# Minibinder mutations at an interface with the thioesterase YigI

YigI is a bacterial medium/long-chain acyl-CoA thioesterase. The site considered here spans its N-terminal strands, a helix, and the loop and strand that follow that helix.

Target sequence: MRLLDAGEGWCETEIEIGQQHEQQDGFIHAGVQATMADHSAGTAAATLIRPGQYVLTVEFKINLLRPAKGKQLRCRAEVLRPGKTLTVVESSLLTEKLVSKATVTIAVLDK

Starting minibinder, 73 residues: SLSPAEQFRQVLRDFEASEGALDPDATGRAMYRLIDRVKRSPENDPAVLRELMRAFAKLIFENGLPLDKSRYQ

Predicted starting complex, target first:
Amino acid sequence: MRLLDAGEGWCETEIEIGQQHEQQDGFIHAGVQATMADHSAGTAAATLIRPGQYVLTVEFKINLLRPAKGKQLRCRAEVLRPGKTLTVVESSLLTEKLVSKATVTIAVLDK
Amino acid sequence: SLSPAEQFRQVLRDFEASEGALDPDATGRAMYRLIDRVKRSPENDPAVLRELMRAFAKLIFENGLPLDKSRYQ
Repeated sequence: MRLLDAGEGWCETEIEIGQQHEQQDGFIHAGVQATMADHSAGTAAATLIRPGQYVLTVEFKINLLRPAKGKQLRCRAEVLRPGKTLTVVESSLLTEKLVSKATVTIAVLDK
Repeated sequence: SLSPAEQFRQVLRDFEASEGALDPDATGRAMYRLIDRVKRSPENDPAVLRELMRAFAKLIFENGLPLDKSRYQ
């Protein structure tokens, strides 16, 4: 998984899909999609926090919208609502089409 | 004297040249403070800010910062 681009409150990531990401029928495993959505959301949230803070996912929901198949999976994570204690992020995952979407609630905590 | 943006680029070069010897958390904190100085500068160039934010996000993404869950696990 690699970062393609980022800005304040957003990032775009990509996975080049290999056999380790696929179920036996060649579809991208839901767990891969969930992990990508969460990691990308945390990265987007982290662009908005200060030194001495960290982020922790406290709620996560993913909707698997279409069968996911392809050589590349991309994610756009975008902060919907920044907050001092809670930040809500939306991750949209695509092959050629939107295949899943997650809403991730992230706690912003002081170290 | 180096501008905040040039100081950021030097921090990044030093981290990359260290080949894992430098602490990524300390590096990320230094980068964030320099981004903050660029934002507050009268010379705030949006293109420069975008370059620095991309590099910062890449460092935090690749090193799991500040997603360190070890404090709670």

All structures, and all verdicts on whether a mutation helped, hurt or made no difference, were computed rather than measured. Each mutant was made from and compared with the parent, the best design at that point. Mutations are always in the binder.

## Helices 2 and 3

M53Y gave what was likely a far better binder than the starting design. Methionine had rested against target G7, E8 and T47. Tyrosine kept G7 and E8 and added a hydrogen bond to E8, while binder F56 and I60 picked up T47. A ring with a polar tip seemed to suit this glycine and its acidic neighbour. M53Y was carried forward.

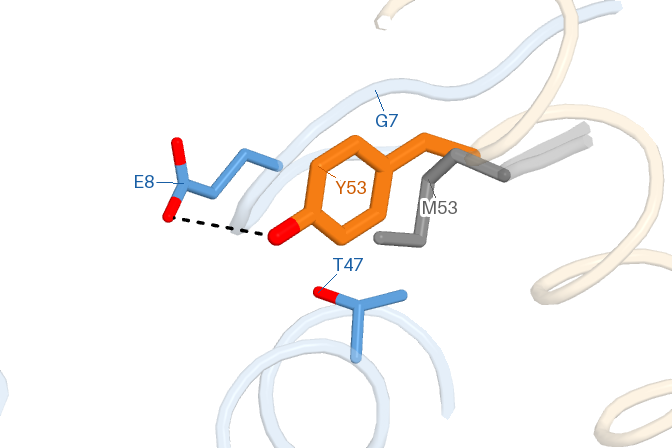
M53Y beside target G7, E8 and T47, with the old side chain gray, the new one orange and target residues blue. These views use one predicted model apiece and draw its polar contacts as dashes; some don't hold up in repeat predictions, and the text doesn't count them.

The predicted effect of Y32F on binding was a reduction. Both rings lay against the target loop of I49, R50 and P51, so the contacts did not explain the cost of removing the hydroxyl. Y32 was retained.

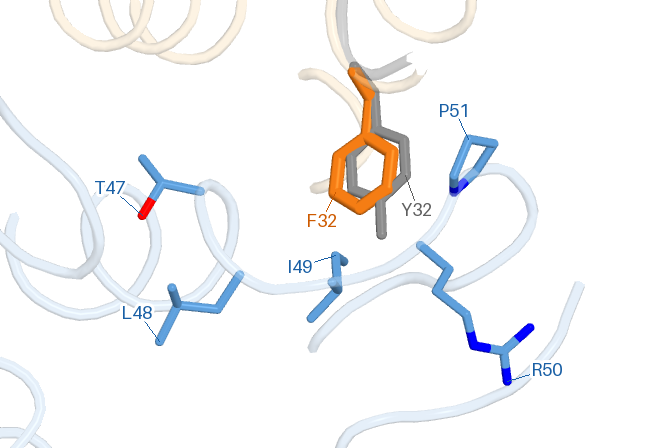
Y32F beside target T47 to P51.

For Y32W+F61Q, modelled affinity fell sharply. Tryptophan kept the loop contacts and hydrogen-bonded to the target I49 backbone. Glutamine still touched target M1 and H39 and bonded to the L3 backbone, but lacked phenylalanine's packing against R2, L3, T13 and T43. Binder I60 also left target T47. The pair was dropped, with neither mutation singled out as the cause.

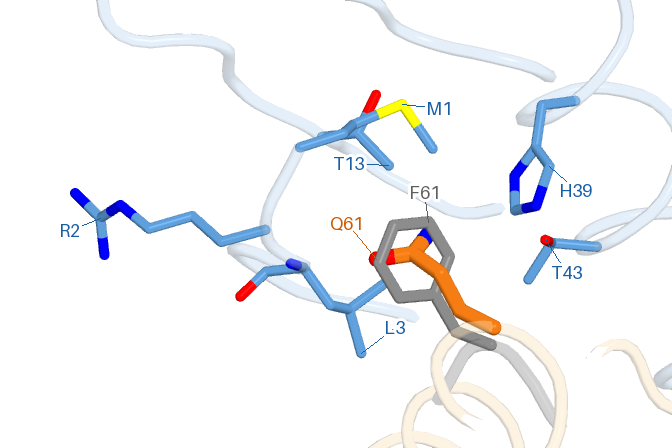
F61Q, from Y32W+F61Q, among target M1, R2, L3, T13, H39 and T43.

## The binder's C-terminal loop and the target's P51 loop

P66G likely made a much better binder than the parent. Glycine gave up proline's contact with target A46 but kept the backbone hydrogen bond to V55. Binder D68 gained its own backbone bond to target V55 and settled against L56, although binder F61 lost target H39. Removing the rigid ring may have let the loop pair more fully with the target strand. P66G joined the parent.

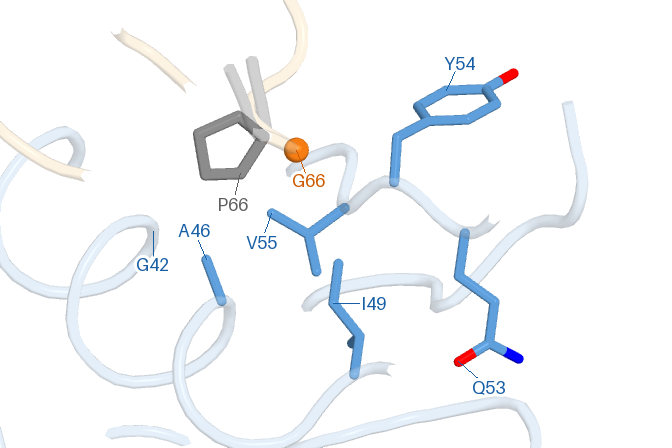
P66G near target A46, I49, Y54 and V55.

The computed effect of Y32W+G66I was a large reduction in binding. Tryptophan again bonded to the target I49 backbone. Isoleucine reached target A46, I49 and Y54 but lost the backbone bond to V55. A β-branched residue may have disturbed the strand pairing, though G66I was not tested alone. Neither mutation was kept.

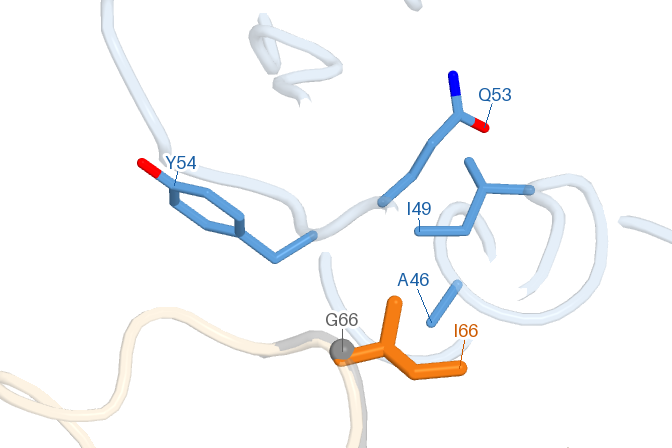
G66I, from Y32W+G66I, near target A46, I49, Q53 and Y54.

For R29A, predicted affinity stayed level. Alanine touched target P51 as arginine had, suggesting that the long, charged side chain added little. The parent was unchanged.

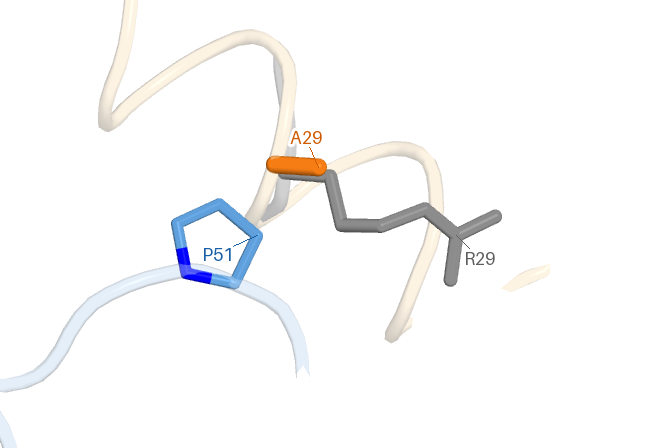
R29A beside target P51.

R29A+L65V was likely a better binder than the parent. Alanine still met target P51, and valine, like leucine, only grazed A46. New contacts appeared along helix 3, where binder Y53, I60 and F61 met target T47, T43 and H39, respectively. Since R29A alone had been neutral, L65V probably helped seat the helix, by itself or together with R29A. Both were carried forward.

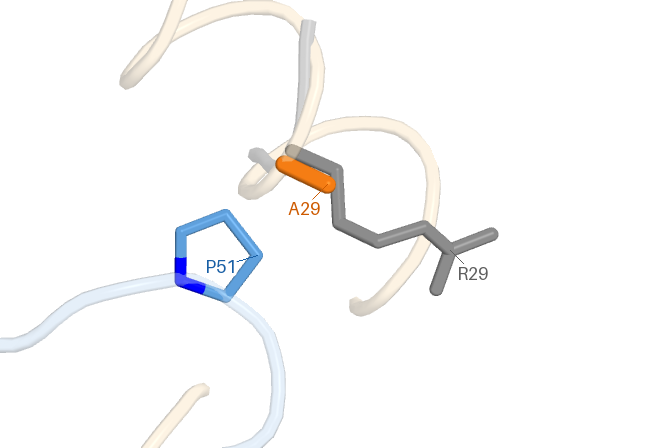
R29A, from R29A+L65V, beside target P51.

## Helix 3 and the target's N-terminal strands

The modelled effect of A57I was a large loss of binding. Alanine had sat at the edge of contact with target L3, A6, T43 and T47. Isoleucine pressed on A6, G7 and T47, while binder Y53 and F56 lost target T47 and binder I60 lost target T43. The extra bulk probably propped the surfaces apart, and A57 was retained.

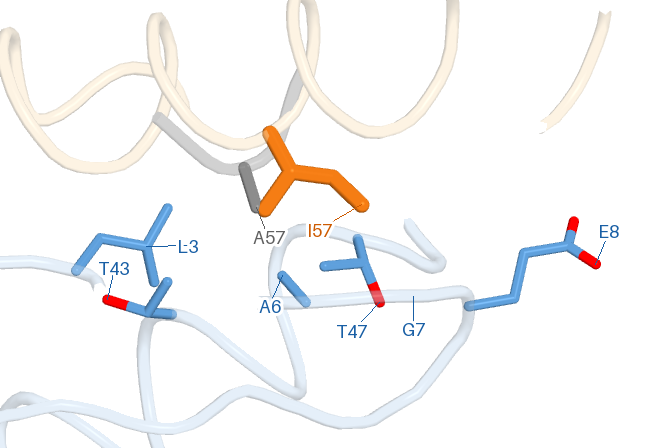
A57I among target L3, A6, G7, E8, T43 and T47.

With R54K, expected affinity held steady. Lysine preserved the salt bridge to target D5 and also lay against it, so either positive side chain appeared adequate. The parent kept R54.

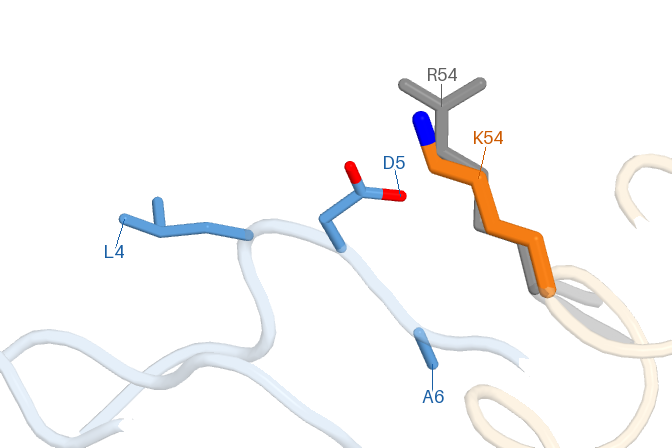
R54K beside target L4, D5 and A6.

Y53F+K58R was likely on par with the parent. Phenylalanine covered target G7, E8 and T47 without the hydrogen bond to E8, and arginine made fuller contact with L3. Farther along, binder R71 gained a salt bridge to target D38, while binder Y72 lost its packing with target V55 and L56 and its bond to the T57 backbone. These changes may have been minor or may have cancelled out. The pair was not adopted.

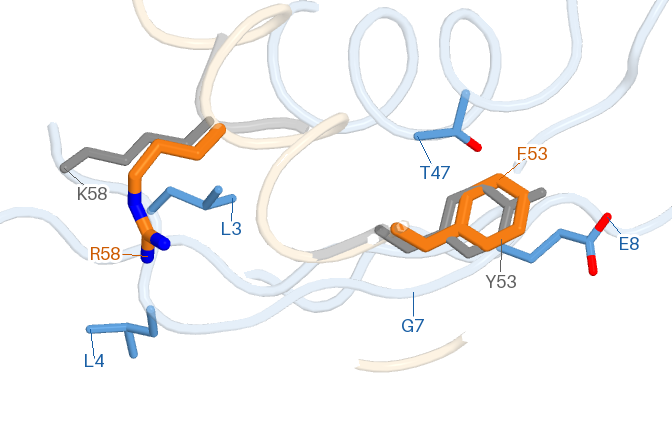
Y53F+K58R near target L3, L4, G7, E8 and T47.

## The aromatic positions and their neighbours

The predicted effect of Y32W alone was neutral. Tryptophan stayed against target R50 and P51 and traded packing with I49 for a hydrogen bond to its backbone, while binder Y72 lost target L56. This pointed toward G66I as the problem in Y32W+G66I, although the parent had since changed. Y32 stayed.

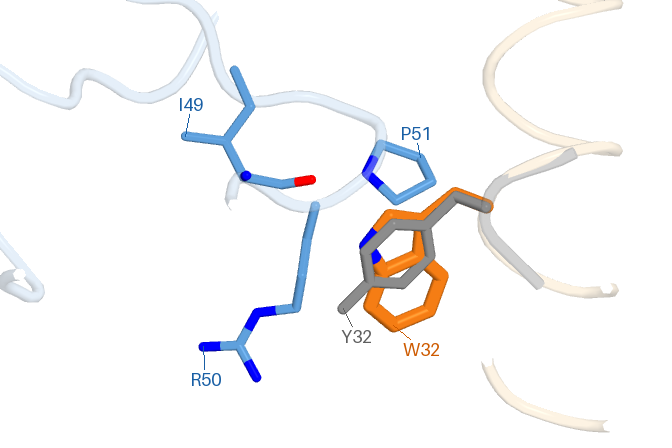
Y32W beside target I49, R50 and P51.

For F61Q alone, computed affinity stayed level. Of phenylalanine's contacts with target M1, R2, L3, T13, H39 and T43, glutamine kept only M1, while binder A57 gained target L3. The contacts did not explain this tolerance. With both halves of Y32W+F61Q neutral here, that pair's result presumably depended on their combination or on the earlier parent. F61 was retained.

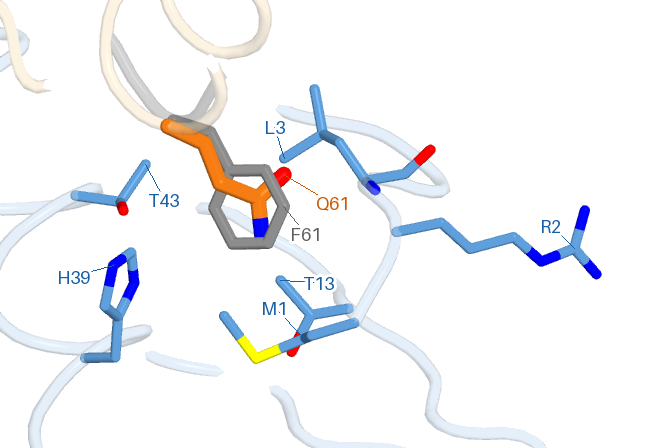
F61Q among target M1, R2, L3, T13, H39 and T43.

Y53R likely gave a poorer binder than the parent. Arginine formed a salt bridge with target E8 but no longer covered G7 or T47. Binder K39 lost its own bridge to E8, and binder Y32 lost target I49. The new charge pair seemed merely to replace an existing one, at the cost of the ring's packing. The mutation was discarded.

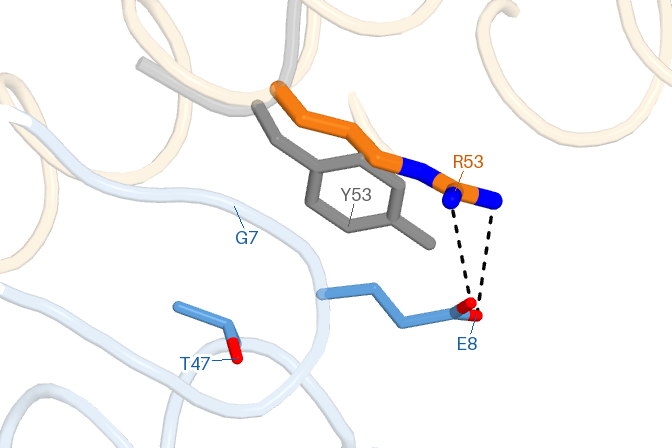
Y53R beside target G7, E8 and T47.

The effect of Y53E on modelled binding was a reduction. Glutamate placed a negative charge next to target E8 and gave up G7 and T47, while binder Y32 and F56 lost target I49 and T47, respectively. Repulsion may have contributed, but since either charge did worse than tyrosine, the missing ring was the likelier common cause. Y53 stayed.

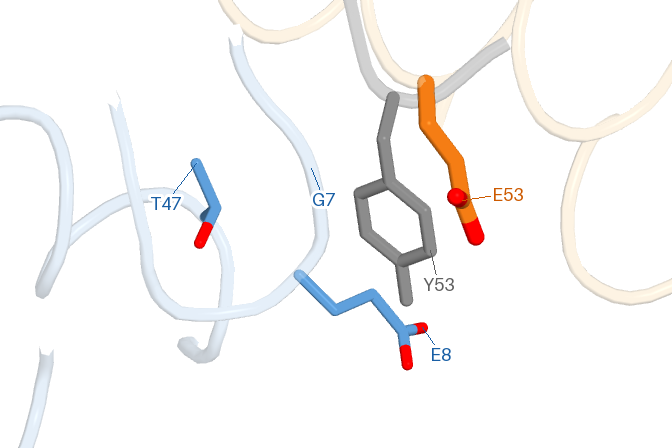
Y53E beside target G7, E8 and T47.

For Y72H, predicted affinity was about unchanged. Tyrosine had lain against target D38, H39, G42, V55 and L56 and hydrogen-bonded to T57. Histidine touched only H39, and binder D68 lost target Y54. The contacts did not account for the neutral result, though a residue so near the chain end may be only loosely held. The parent kept Y72.

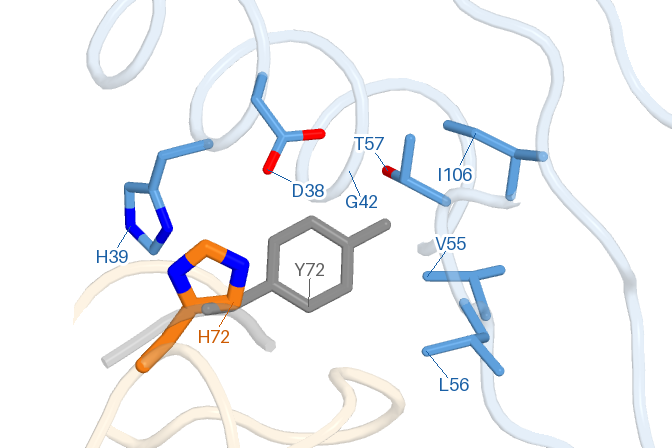
Y72H among target D38, H39, G42, V55, L56 and T57.

R33L+F61D was likely a far poorer binder than the parent. Arginine had only brushed target P51, and leucine made no lasting contact. Aspartate replaced all of phenylalanine's packing with a hydrogen bond to target H39, and binder Y72 came away from target D38, H39 and G42. Burying a charge could explain why aspartate would cost more than the uncharged glutamine, but a contribution from R33L could not be excluded. Both were dropped.

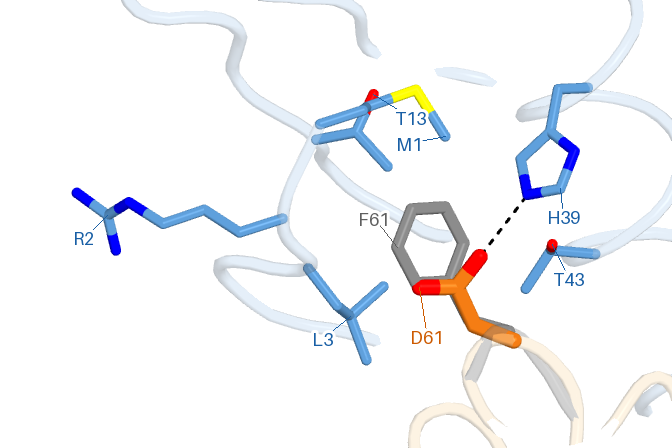
F61D, from R33L+F61D, among target M1, R2, L3, T13, H39 and T43.

The computed effect of K39Y+Y53R was a large reduction in binding. Tyrosine at 39 lost lysine's salt bridge to target E8 and found no stable partner. Arginine at 53 again paired with E8 and left target G7 and T47. The drop exceeded that for Y53R alone, suggesting that lysine was preferable at 39, although the lost bridge could not be the whole reason, since Y53R alone had also broken it. The pair was not kept.

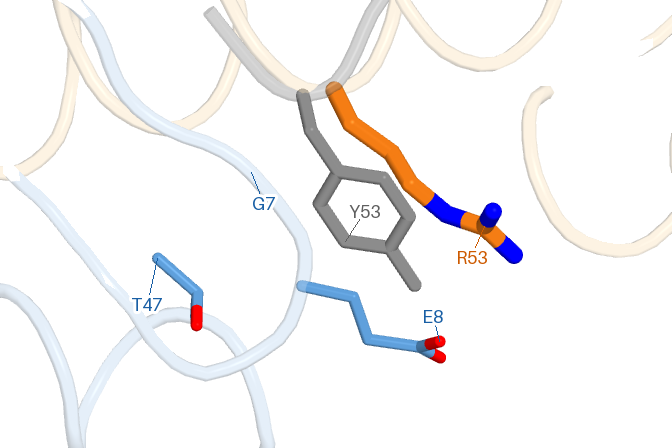
Y53R, from K39Y+Y53R, beside target G7, E8 and T47.

## The whole interface

The best design overall was R29A+M53Y+L65V+P66G, predicted to bind far better than the starting minibinder.

Final sequence: SLSPAEQFRQVLRDFEASEGALDPDATGAAMYRLIDRVKRSPENDPAVLRELYRAFAKLIFENGVGLDKSRYQ

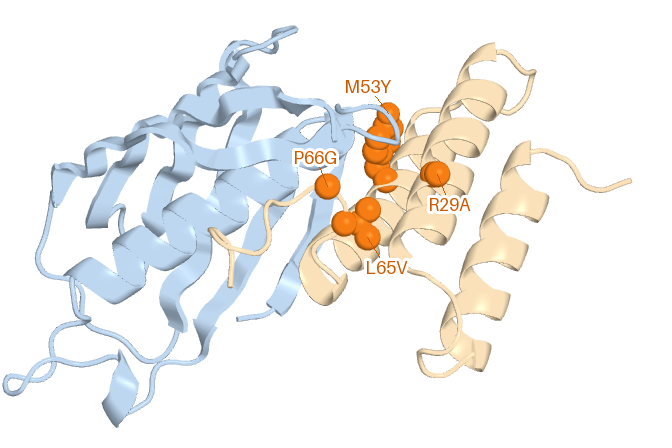
The final complex, with the target pale blue, the binder pale orange and side chains that differ from the start as orange spheres.

The predictions favored a binder with helix 3 seated close to the target and a C-terminal loop paired with the strand at target V55. On the helix, that meant an aromatic ring at 53 over target G7, E8 and T47, a small residue at 57, and arginine or lysine at 54 opposite target D5. In the loop, it meant glycine at 66, backbone bonds from binder G66 and D68, and probably valine at 65. On helix 2, the models favored tyrosine or tryptophan at 32 against the target's P51 loop, and lysine at 39 near target E8.

Alanine at 29, glutamine at 61 and histidine at 72 were each tolerated in the binder, so extensive contacts did not always mark an essential side chain. The predictions argued against either charge at 53, isoleucine's bulk at 57 and phenylalanine at 32. On the less direct evidence of double mutants, they also disfavored isoleucine at 66, aspartate at 61, tyrosine at 39, and combining Y32W with F61Q.